# Side-chain swaps at an antibody interface with ISG20L2

The target is human ISG20L2 (UniProt Q9H9L3).

Target sequence: PRKMVAIDCEMVGTGPKGHVSSLARCSIVNYNGDVLYDEYILPPCHIVDYRTRWSGIRKQHMVNATPFKIARGQILKILTGKIVVGHAIHNDFKALQYFHPKSLTRDTSHIPPLNRKADCPENATMSLKHLTKKLLNRDIQVGKSGHSSVEDAQATMELYKLVEVEWEEHLARNPP

Starting antibody Fv, numbered sequentially along each chain: VH: QVQLVQSGAEVKKPGASVKVSCKASGYTFTDYYMHWVRQAPGQGLEWVGWINPDSGGTFYAQKFRGRVTMTRDTSISTAYMELSRLRSDDTAVYYCARGDWSYGYEFDLWGRGTLVTVSS VL: QAVLTQPPSVSGAPGQRVTISCTGSSSNIGAGYDVHWYQQLPGTAPKLLIYDNSNRPSGVPDRFSGSKSGTSASLAITGLQAEDEADYYCQSYDSSLSAWVFGGGTQLTVL

The predicted pose of the binder on its target:
Amino acid sequence: PRKMVAIDCEMVGTGPKGHVSSLARCSIVNYNGDVLYDEYILPPCHIVDYRTRWSGIRKQHMVNATPFKIARGQILKILTGKIVVGHAIHNDFKALQYFHPKSLTRDTSHIPPLNRKADCPENATMSLKHLTKKLLNRDIQVGKSGHSSVEDAQATMELYKLVEVEWEEHLARNPP
Amino acid sequence: QVQLVQSGAEVKKPGASVKVSCKASGYTFTDYYMHWVRQAPGQGLEWVGWINPDSGGTFYAQKFRGRVTMTRDTSISTAYMELSRLRSDDTAVYYCARGDWSYGYEFDLWGRGTLVTVSS
Amino acid sequence: QAVLTQPPSVSGAPGQRVTISCTGSSSNIGAGYDVHWYQQLPGTAPKLLIYDNSNRPSGVPDRFSGSKSGTSASLAITGLQAEDEADYYCQSYDSSLSAWVFGGGTQLTVL
């Protein structure tokens, strides 16, 4: 059996008018929710919009942040060969400039049985906050200080565990 | 109709540069990575790099770093590949090919190719 | 030298079955990355034939099939027809190179 990790990233705005999303924090937890990686990351280009209300990233976090190229290498070493769980995870991989095998990727925003457990339409894209409140009775992303990628990664792993047996069996019968 | 239309054949001398264009139609240009792949006469396929048309971000195969530049113009749904300091072994057909940037690793749509001939 | 290894040529008579192998390594196919297959008819661009190891795009006949096991993949063509005469390439992603990688290509001759 392959090892499983959950990932969550926070992005800042770069490029023209700050519209490009660039990686500024990444957290990775193991199956039990223990933190394997949690770093602030300095994008390789100028930050136009810290997006602090959602990202939690402030200018002071960038002073000693790990340069993107170095952080990317560290993160990819952790992800390689593992089942990686995330919420709308394609955005995290895009920010990492990384392509993880489809067969080893789990996206909690696209798991119909998880939506069903939350009394949500099976094909709807539900927020991590909503699913976590409904299924784990826990509030995340509270306040105006921005999201915690550690908290979000931990919540994502716990949500996946609720459907893990069913969904792993489904994927075995219906390879992606 | 969903298609990629490439610029015409080019003949260049060693040391020159070439810029090949690839115009997308029939789909949302910024939803897919654009890849460039070349094929020397009688040889196999060789991946050159990708551009994300949404962000303008690029990644090049190691062999081409320092000589290739990929750009795009989203207002006309067109991707470009420029290869500089051309050598005779750069003679090849250059293809653009679309890949899904979310989960797609397959190239499901290809241009017809642009022959670039480098001769002294 | 190609990262993925394919036989340079295979041949078969009309109606027969042929297979084309694609051998990778622990950094590509063995790392769990899917294999895709492309058909290239003479003088034309490659065309997606098989994606995600075994899926056929619309319009590809069911006599084309693919599989993956371990570090290798295979393309099978049954009921071989003259129009199948083409070059065939496998493709995957290699995490150590951070690159899409192709096999060297296999020339299929229909006898």

All structures and outcomes come from computing and comparing predicted interfaces, and none is measured.

## CDR-H3 and neighbouring loops

Trial 1 combines heavy-chain D100L and W101Y in CDR-H3 with light-chain S98E in CDR-L3. The starting design has no reliable placement on the target, so the old residues have no assignable partners. Predicted binding stays equally poor, the placement remains uncertain, and the starting design is still the current lead.

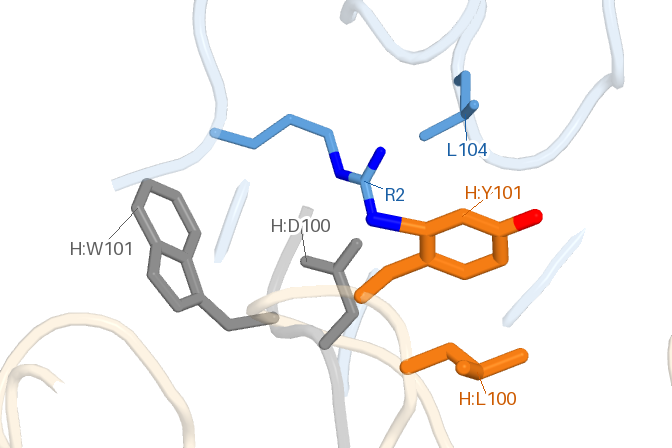
Heavy-chain W101Y and D100L near target R2 and L104, with the old binder laid onto the new pose, old side chains gray, new ones orange and target residues blue. Throughout, dashed lines are the polar contacts of just the one model drawn; the text counts only contacts that most of the models share.

Trial 2 pairs heavy-chain W101Y and S102Y, adjacent CDR-H3 positions without defined contacts. Predicted affinity is no better. The two tyrosines do not settle the antibody on any site.

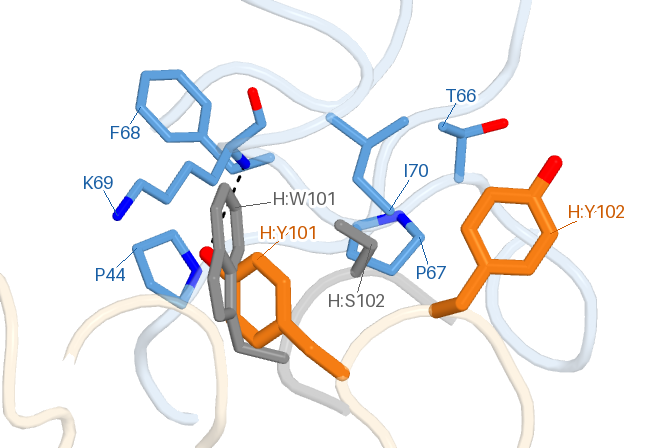
Heavy-chain W101Y and S102Y near target P44 and T66 to I70, with the old binder overlaid on the new pose.

Trial 3 makes the single swap heavy-chain G57D, at a CDR-H2 glycine with no known partner. Computed binding is as weak as before, and the added carboxylate finds no dependable contact.

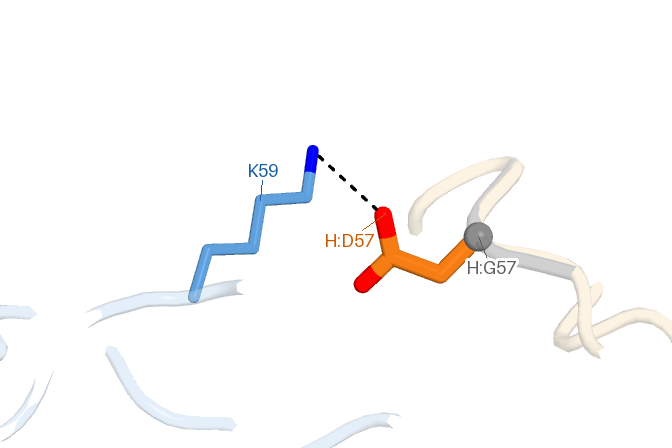
Heavy-chain G57D near target K59, with the old binder overlaid on the new pose.

Trial 4 places an acid in CDR-H3 through heavy-chain S102D, again replacing a residue without defined contacts. Predicted affinity remains just as poor and the position of the antibody is unresolved. None of the swaps so far is kept.

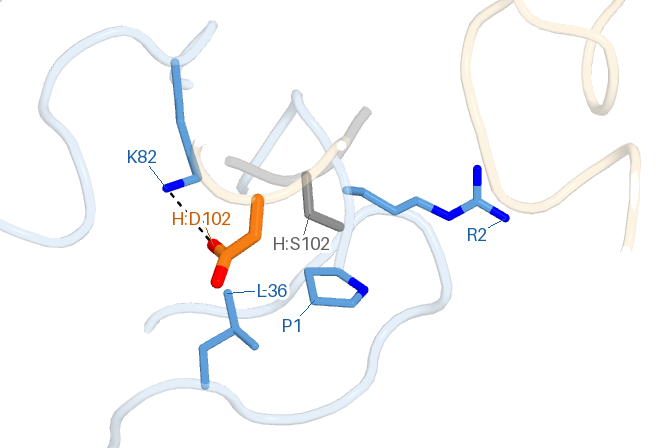
Heavy-chain S102D near target P1, R2, L36 and K82, with the old binder overlaid on the new pose.

## CDR-H2 and CDR-L3

Trial 5 combines heavy-chain N52D in CDR-H2 with light-chain S98E, neither old residue having an assignable partner. Predicted affinity rises sharply, and this design becomes the current lead. The antibody now takes a definite position, with salt bridges from heavy-chain D52 to target K94 and from light-chain E98 to target R72. Both basic residues lie in helices, and pairing an acid with each plausibly fixes the orientation. Light-chain S98E does not rescue trial 1, so it may need the heavy-chain acid, although neither swap is tested alone.

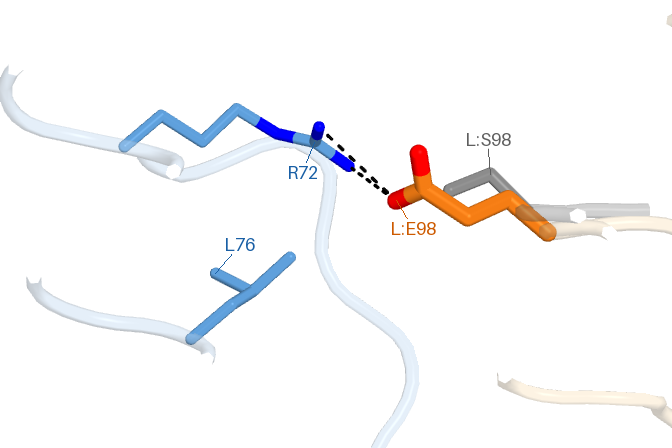
Light-chain S98E with target R72 and L76.

Trial 6 applies heavy-chain D52N and W101Y. Both old residues meet target K94, the aspartate through its salt bridge and the tryptophan by lying against it. Computed binding goes down steeply, and the antibody loses its defined placement. Asparagine has nearly the shape of aspartate but no charge, which suggests that the lost salt bridge matters, though the tyrosine may contribute.

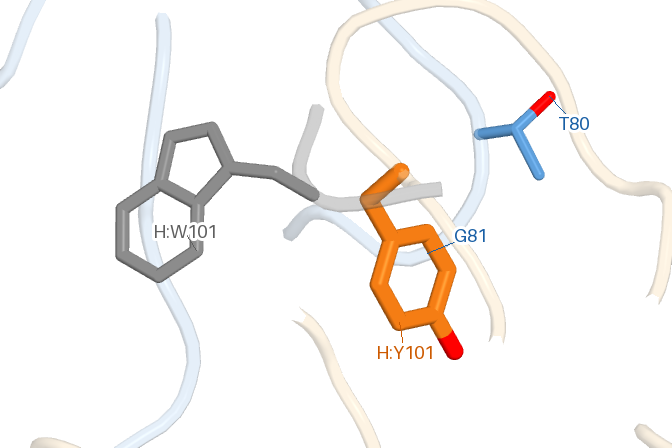
Heavy-chain W101Y near target T80 and G81, with the old binder overlaid on the new pose.

## Around target H90, K94 and F99

Trial 7 makes heavy-chain R65E, W101Y and Y105W. The framework arginine has no steady partner, the tryptophan rests on target K94, and the CDR-H3 tyrosine lies against target F99 and K102 while hydrogen bonding to the backbone of target H100. Predicted affinity is probably lower, and the current lead stands. Heavy-chain Y101 only grazes target K94, while heavy-chain W105 contacts target F99, H100 and K102 without the hydrogen bond. Losing the tyrosine hydroxyl at position 105 is one possible cost.

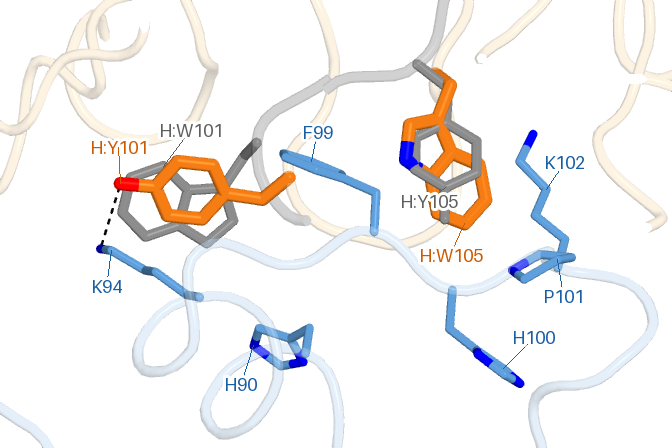
Heavy-chain Y105W and W101Y with target H90, K94 and F99 to K102.

Trial 8 combines heavy-chain S55F and W101E with light-chain G32L. The CDR-H2 serine brushes target V20, the tryptophan lies against target K94, and the CDR-L1 glycine uses its backbone to hydrogen bond to target S103. The set is predicted to diminish binding greatly, leaving no trustworthy placement. Two bulky residues in place of small ones may crowd the interface, and an aromatic surface is also lost, but these effects cannot be separated.

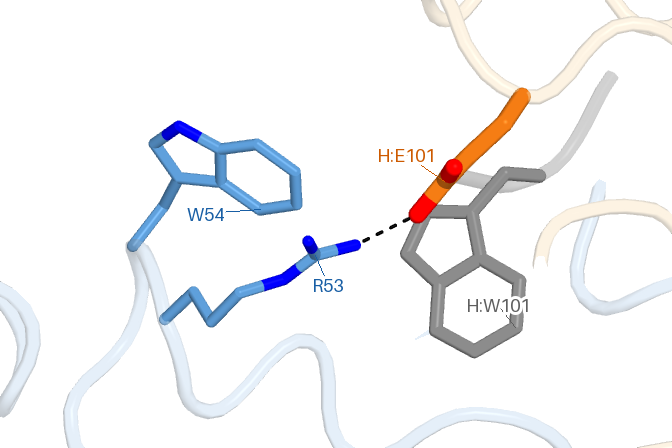
Heavy-chain W101E near target R53 and W54, with the old binder overlaid on the new pose.

Trial 9 introduces heavy-chain D52W and S102F with light-chain W100I. The old residues respectively form the salt bridge to target K94, sit against target H90 and contact target F99 from CDR-L3. Predicted affinity falls far below that of the current lead, and no new contacts can be assigned with confidence. The missing charge, extra bulk beside target H90 and loss of a ring beside target F99 could each be responsible.

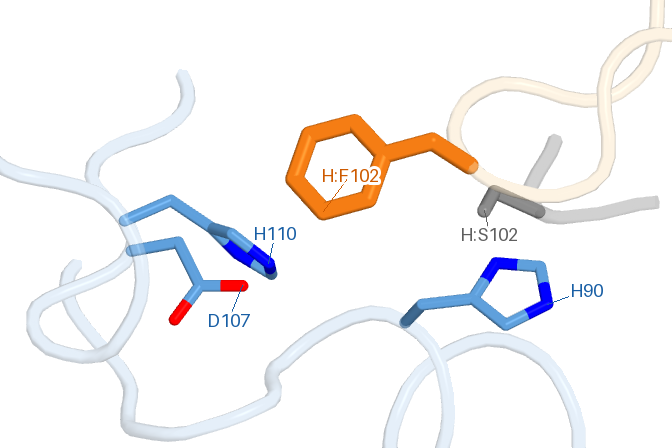
Heavy-chain S102F with target H90, D107 and H110.

Trial 10 pairs heavy-chain W101Y and G104S in CDR-H3, where the tryptophan meets target K94 and the glycine lightly touches target F99. Computed binding goes down markedly, and the placement becomes uncertain. Glycine permits tight turns and close approaches that serine may not, so the loop could be distorted, although that swap is not isolated.

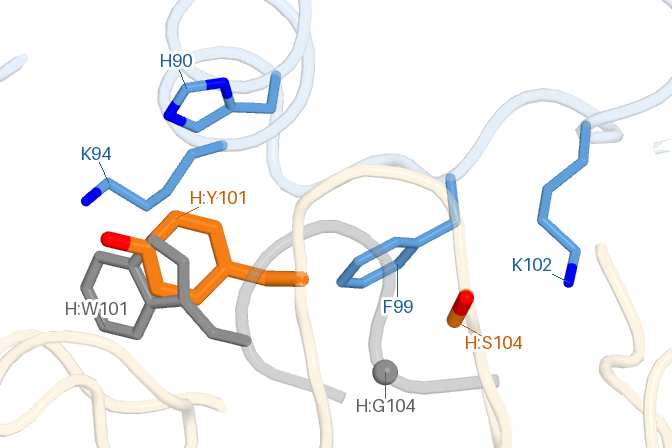
Heavy-chain W101Y and G104S with target H90, K94, F99 and K102.

Trial 11 combines heavy-chain R65Q and W101Y with light-chain S95Y in CDR-L3. Of the old residues, only the tryptophan has a steady partner, target K94. Predicted affinity is higher, and all three swaps enter the current lead. Heavy-chain Y101 both lies against target K94 and hydrogen bonds to it, light-chain Y95 reaches target T80, and heavy-chain Q65 makes no lasting contact. Either tyrosine could supply the gain. Since heavy-chain W101Y is tolerated here, its companion swaps become likelier causes of the losses in trials 6, 7 and 10.

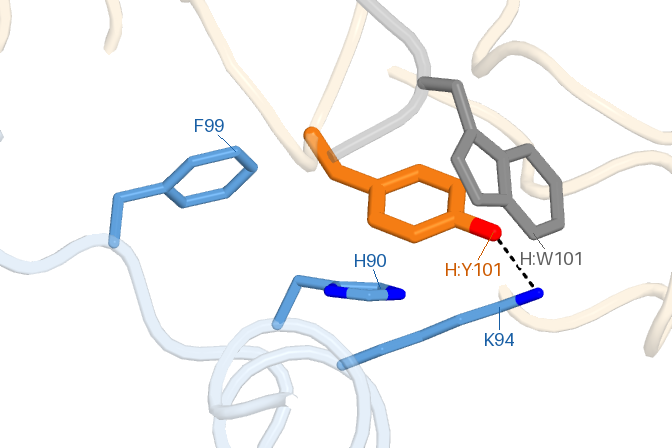
Heavy-chain W101Y with target H90, K94 and F99.

## Heavy-chain loops and framework

Trial 12 makes heavy-chain T28S, at a CDR-H1 threonine with no stable target contact. Predicted affinity is essentially unchanged, and the swap is not kept. The serine also lacks a partner, as suits a neutral result. Elsewhere, heavy-chain S102 loses its contact with target H90 at no evident cost.

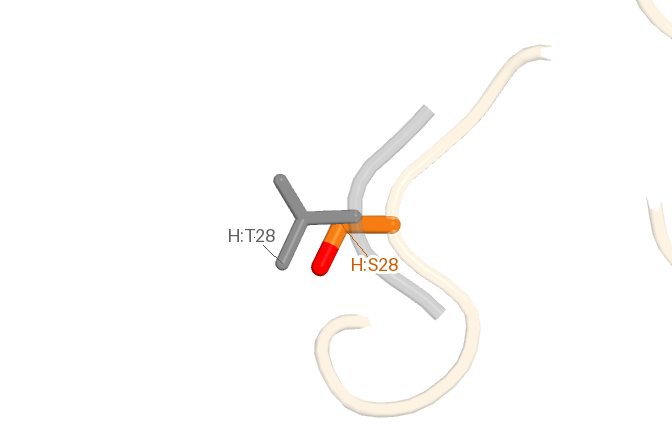
Heavy-chain T28S, with no target residue close enough to draw.

Trial 13 applies heavy-chain D54N, Q65E and S102T. The CDR-H2 aspartate forms a second salt bridge to target K94, the glutamine has no steady partner, and the serine rests against target H90. Predicted affinity is much lower. None of the new residues holds a target contact, and fresh contacts from heavy-chain Y103 to target F93 and light-chain D52 to target K102 do not compensate. As in trial 6, the loss accompanies neutralising an acid beside target K94, suggesting that this lysine favors both aspartates. The branched threonine may also fit poorly.

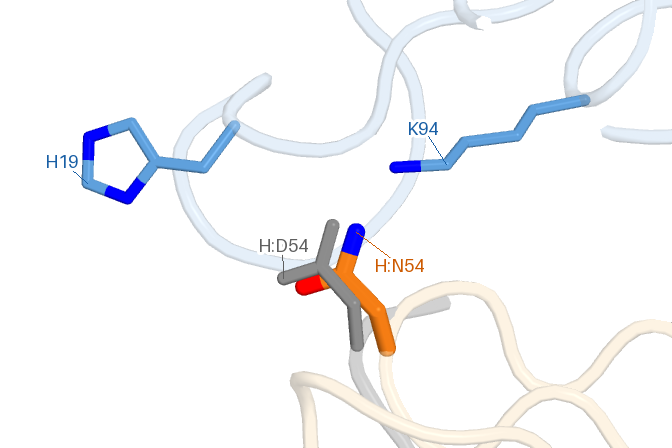
Heavy-chain D54N with target H19 and K94.

Trial 14 combines heavy-chain Q65E and D100G with light-chain Y95S. Neither heavy-chain residue steadily touches the target, while the tyrosine lies against target T80. Computed binding goes down heavily, and the antibody no longer has a dependable position. Removing the tyrosine ring may matter, and glycine may loosen CDR-H3, since a residue can shape a loop without meeting the target.

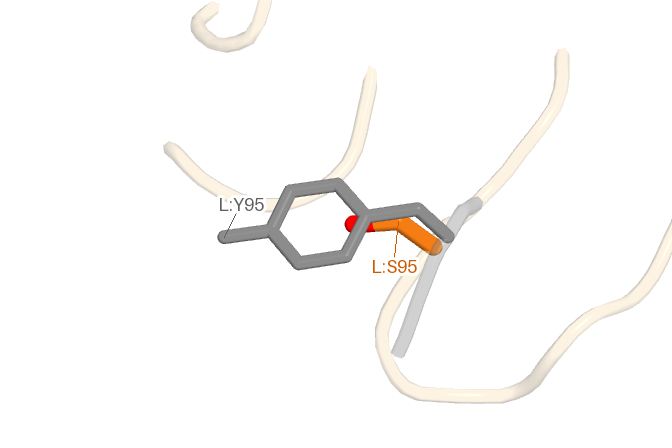
Light-chain Y95S, with the old binder overlaid on the new pose and no target residue close enough to draw.

## CDR-L1 and the target loop around K102

Trial 15 pairs heavy-chain Q65E with light-chain D34E. The glutamine has no lasting contact, and the CDR-L1 aspartate only skims target K102. The pair is predicted to boost binding, and both swaps join the current lead. Light-chain E34 lies against target K102 and hydrogen bonds to the backbone of target K102 and S103, while heavy-chain E65 remains unengaged. The extra methylene probably lets the carboxylate reach the backbone of this target loop.

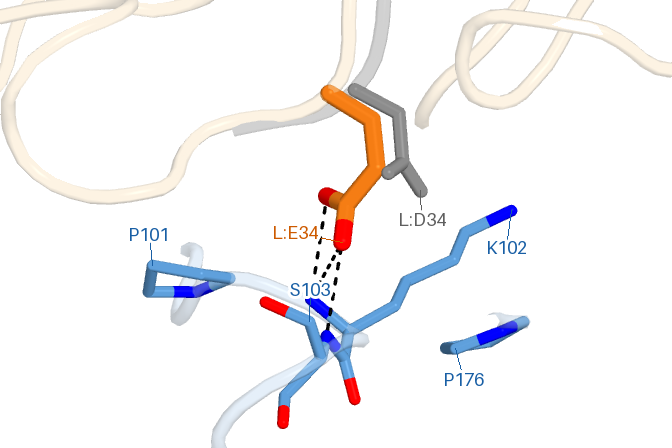
Light-chain D34E with target P101, K102, S103 and P176.

Trial 16 makes heavy-chain Y103W and light-chain E34D. The CDR-H3 tyrosine grazes target I89, H90 and D107, and the glutamate holds the backbone of target K102 and S103. Predicted affinity falls, so neither swap is kept. Heavy-chain W103 only brushes target F99 and K102, and light-chain D34 retains just a faint contact with target K102. The lost hydrogen bonds support the idea that the length of the acid matters, though the tryptophan may share the cost.

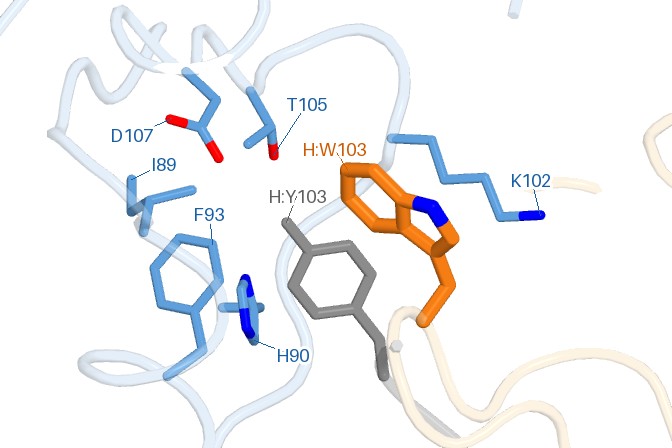
Heavy-chain Y103W with target I89, H90, F93, K102, T105 and D107.

Trial 17 combines heavy-chain D31N with light-chain G32A and Y95I. The CDR-H1 aspartate has no steady partner, the glycine lightly touches target P101 and S103, and the tyrosine rests on target T80. Computed binding goes up, and all three swaps are carried forward. Light-chain A32 nestles against target P101 and L104, light-chain I95 contacts target Y98, and heavy-chain N31 has no stable contact. Better nonpolar contact at either light-chain site is a plausible reason. A methyl group may fit where the leucine of trial 8 does not, though both are tested alongside other swaps.

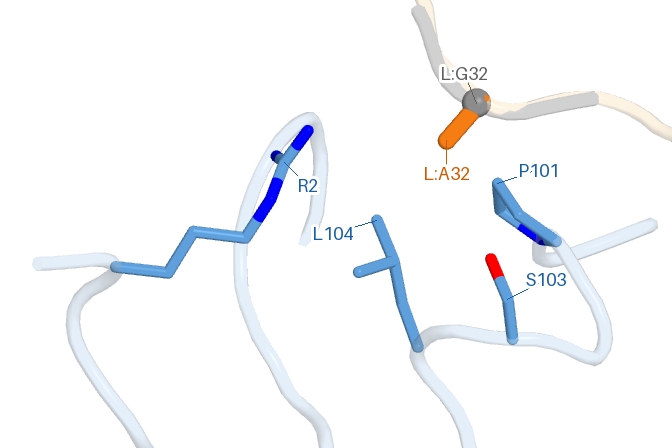
Light-chain G32A with target R2, P101, S103 and L104.

## The whole interface

The design from trial 17 is the best overall, with a confidently modelled interface and far higher predicted affinity than the start. It carries heavy-chain D31N, N52D, R65E and W101Y, and light-chain G32A, D34E, S95I and S98E.

Final antibody Fv: VH: QVQLVQSGAEVKKPGASVKVSCKASGYTFTNYYMHWVRQAPGQGLEWVGWIDPDSGGTFYAQKFEGRVTMTRDTSISTAYMELSRLRSDDTAVYYCARGDYSYGYEFDLWGRGTLVTVSS VL: QAVLTQPPSVSGAPGQRVTISCTGSSSNIGAAYEVHWYQQLPGTAPKLLIYDNSNRPSGVPDRFSGSKSGTSASLAITGLQAEDEADYYCQSYDISLEAWVFGGGTQLTVL

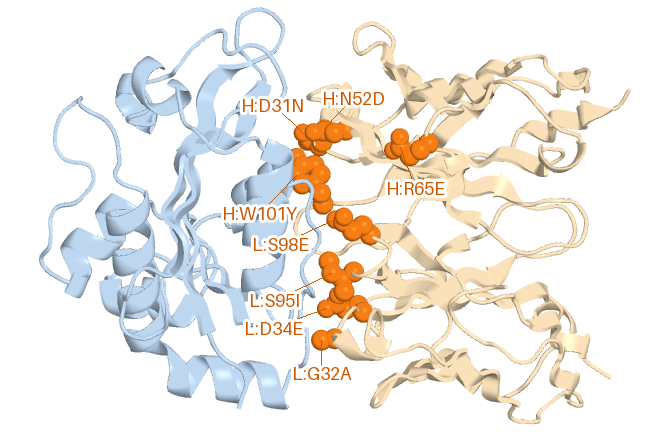
The whole final complex, with the target pale blue, the binder pale orange and side chains that differ from the start as orange spheres.

The predictions favor acids facing the target's basic residues: heavy-chain D52 and D54 at target K94, light-chain E98 at target R72, and light-chain D52 at target K102. They also favor an aromatic enclosure for target F99, built from heavy-chain Y33, W50 and Y105 and light-chain Y33, Y93 and W100, with another ring at heavy-chain position 101 against target K94. The target loop from P101 to L104 suits a small nonpolar residue at light-chain position 32 and the reach of glutamate at light-chain position 34. Light-chain position 95 appears to prefer a sizeable hydrophobic side chain, such as isoleucine against target Y98.

The changes to avoid, inferred from combined swaps, are neutralising heavy-chain D52 or D54, shortening light-chain E34, removing the rings beside target K94 and F99, and putting tryptophan at heavy-chain position 103 or, less certainly, 105. The predictions likewise favor keeping heavy-chain S55, S102 and G104 and light-chain A32 small.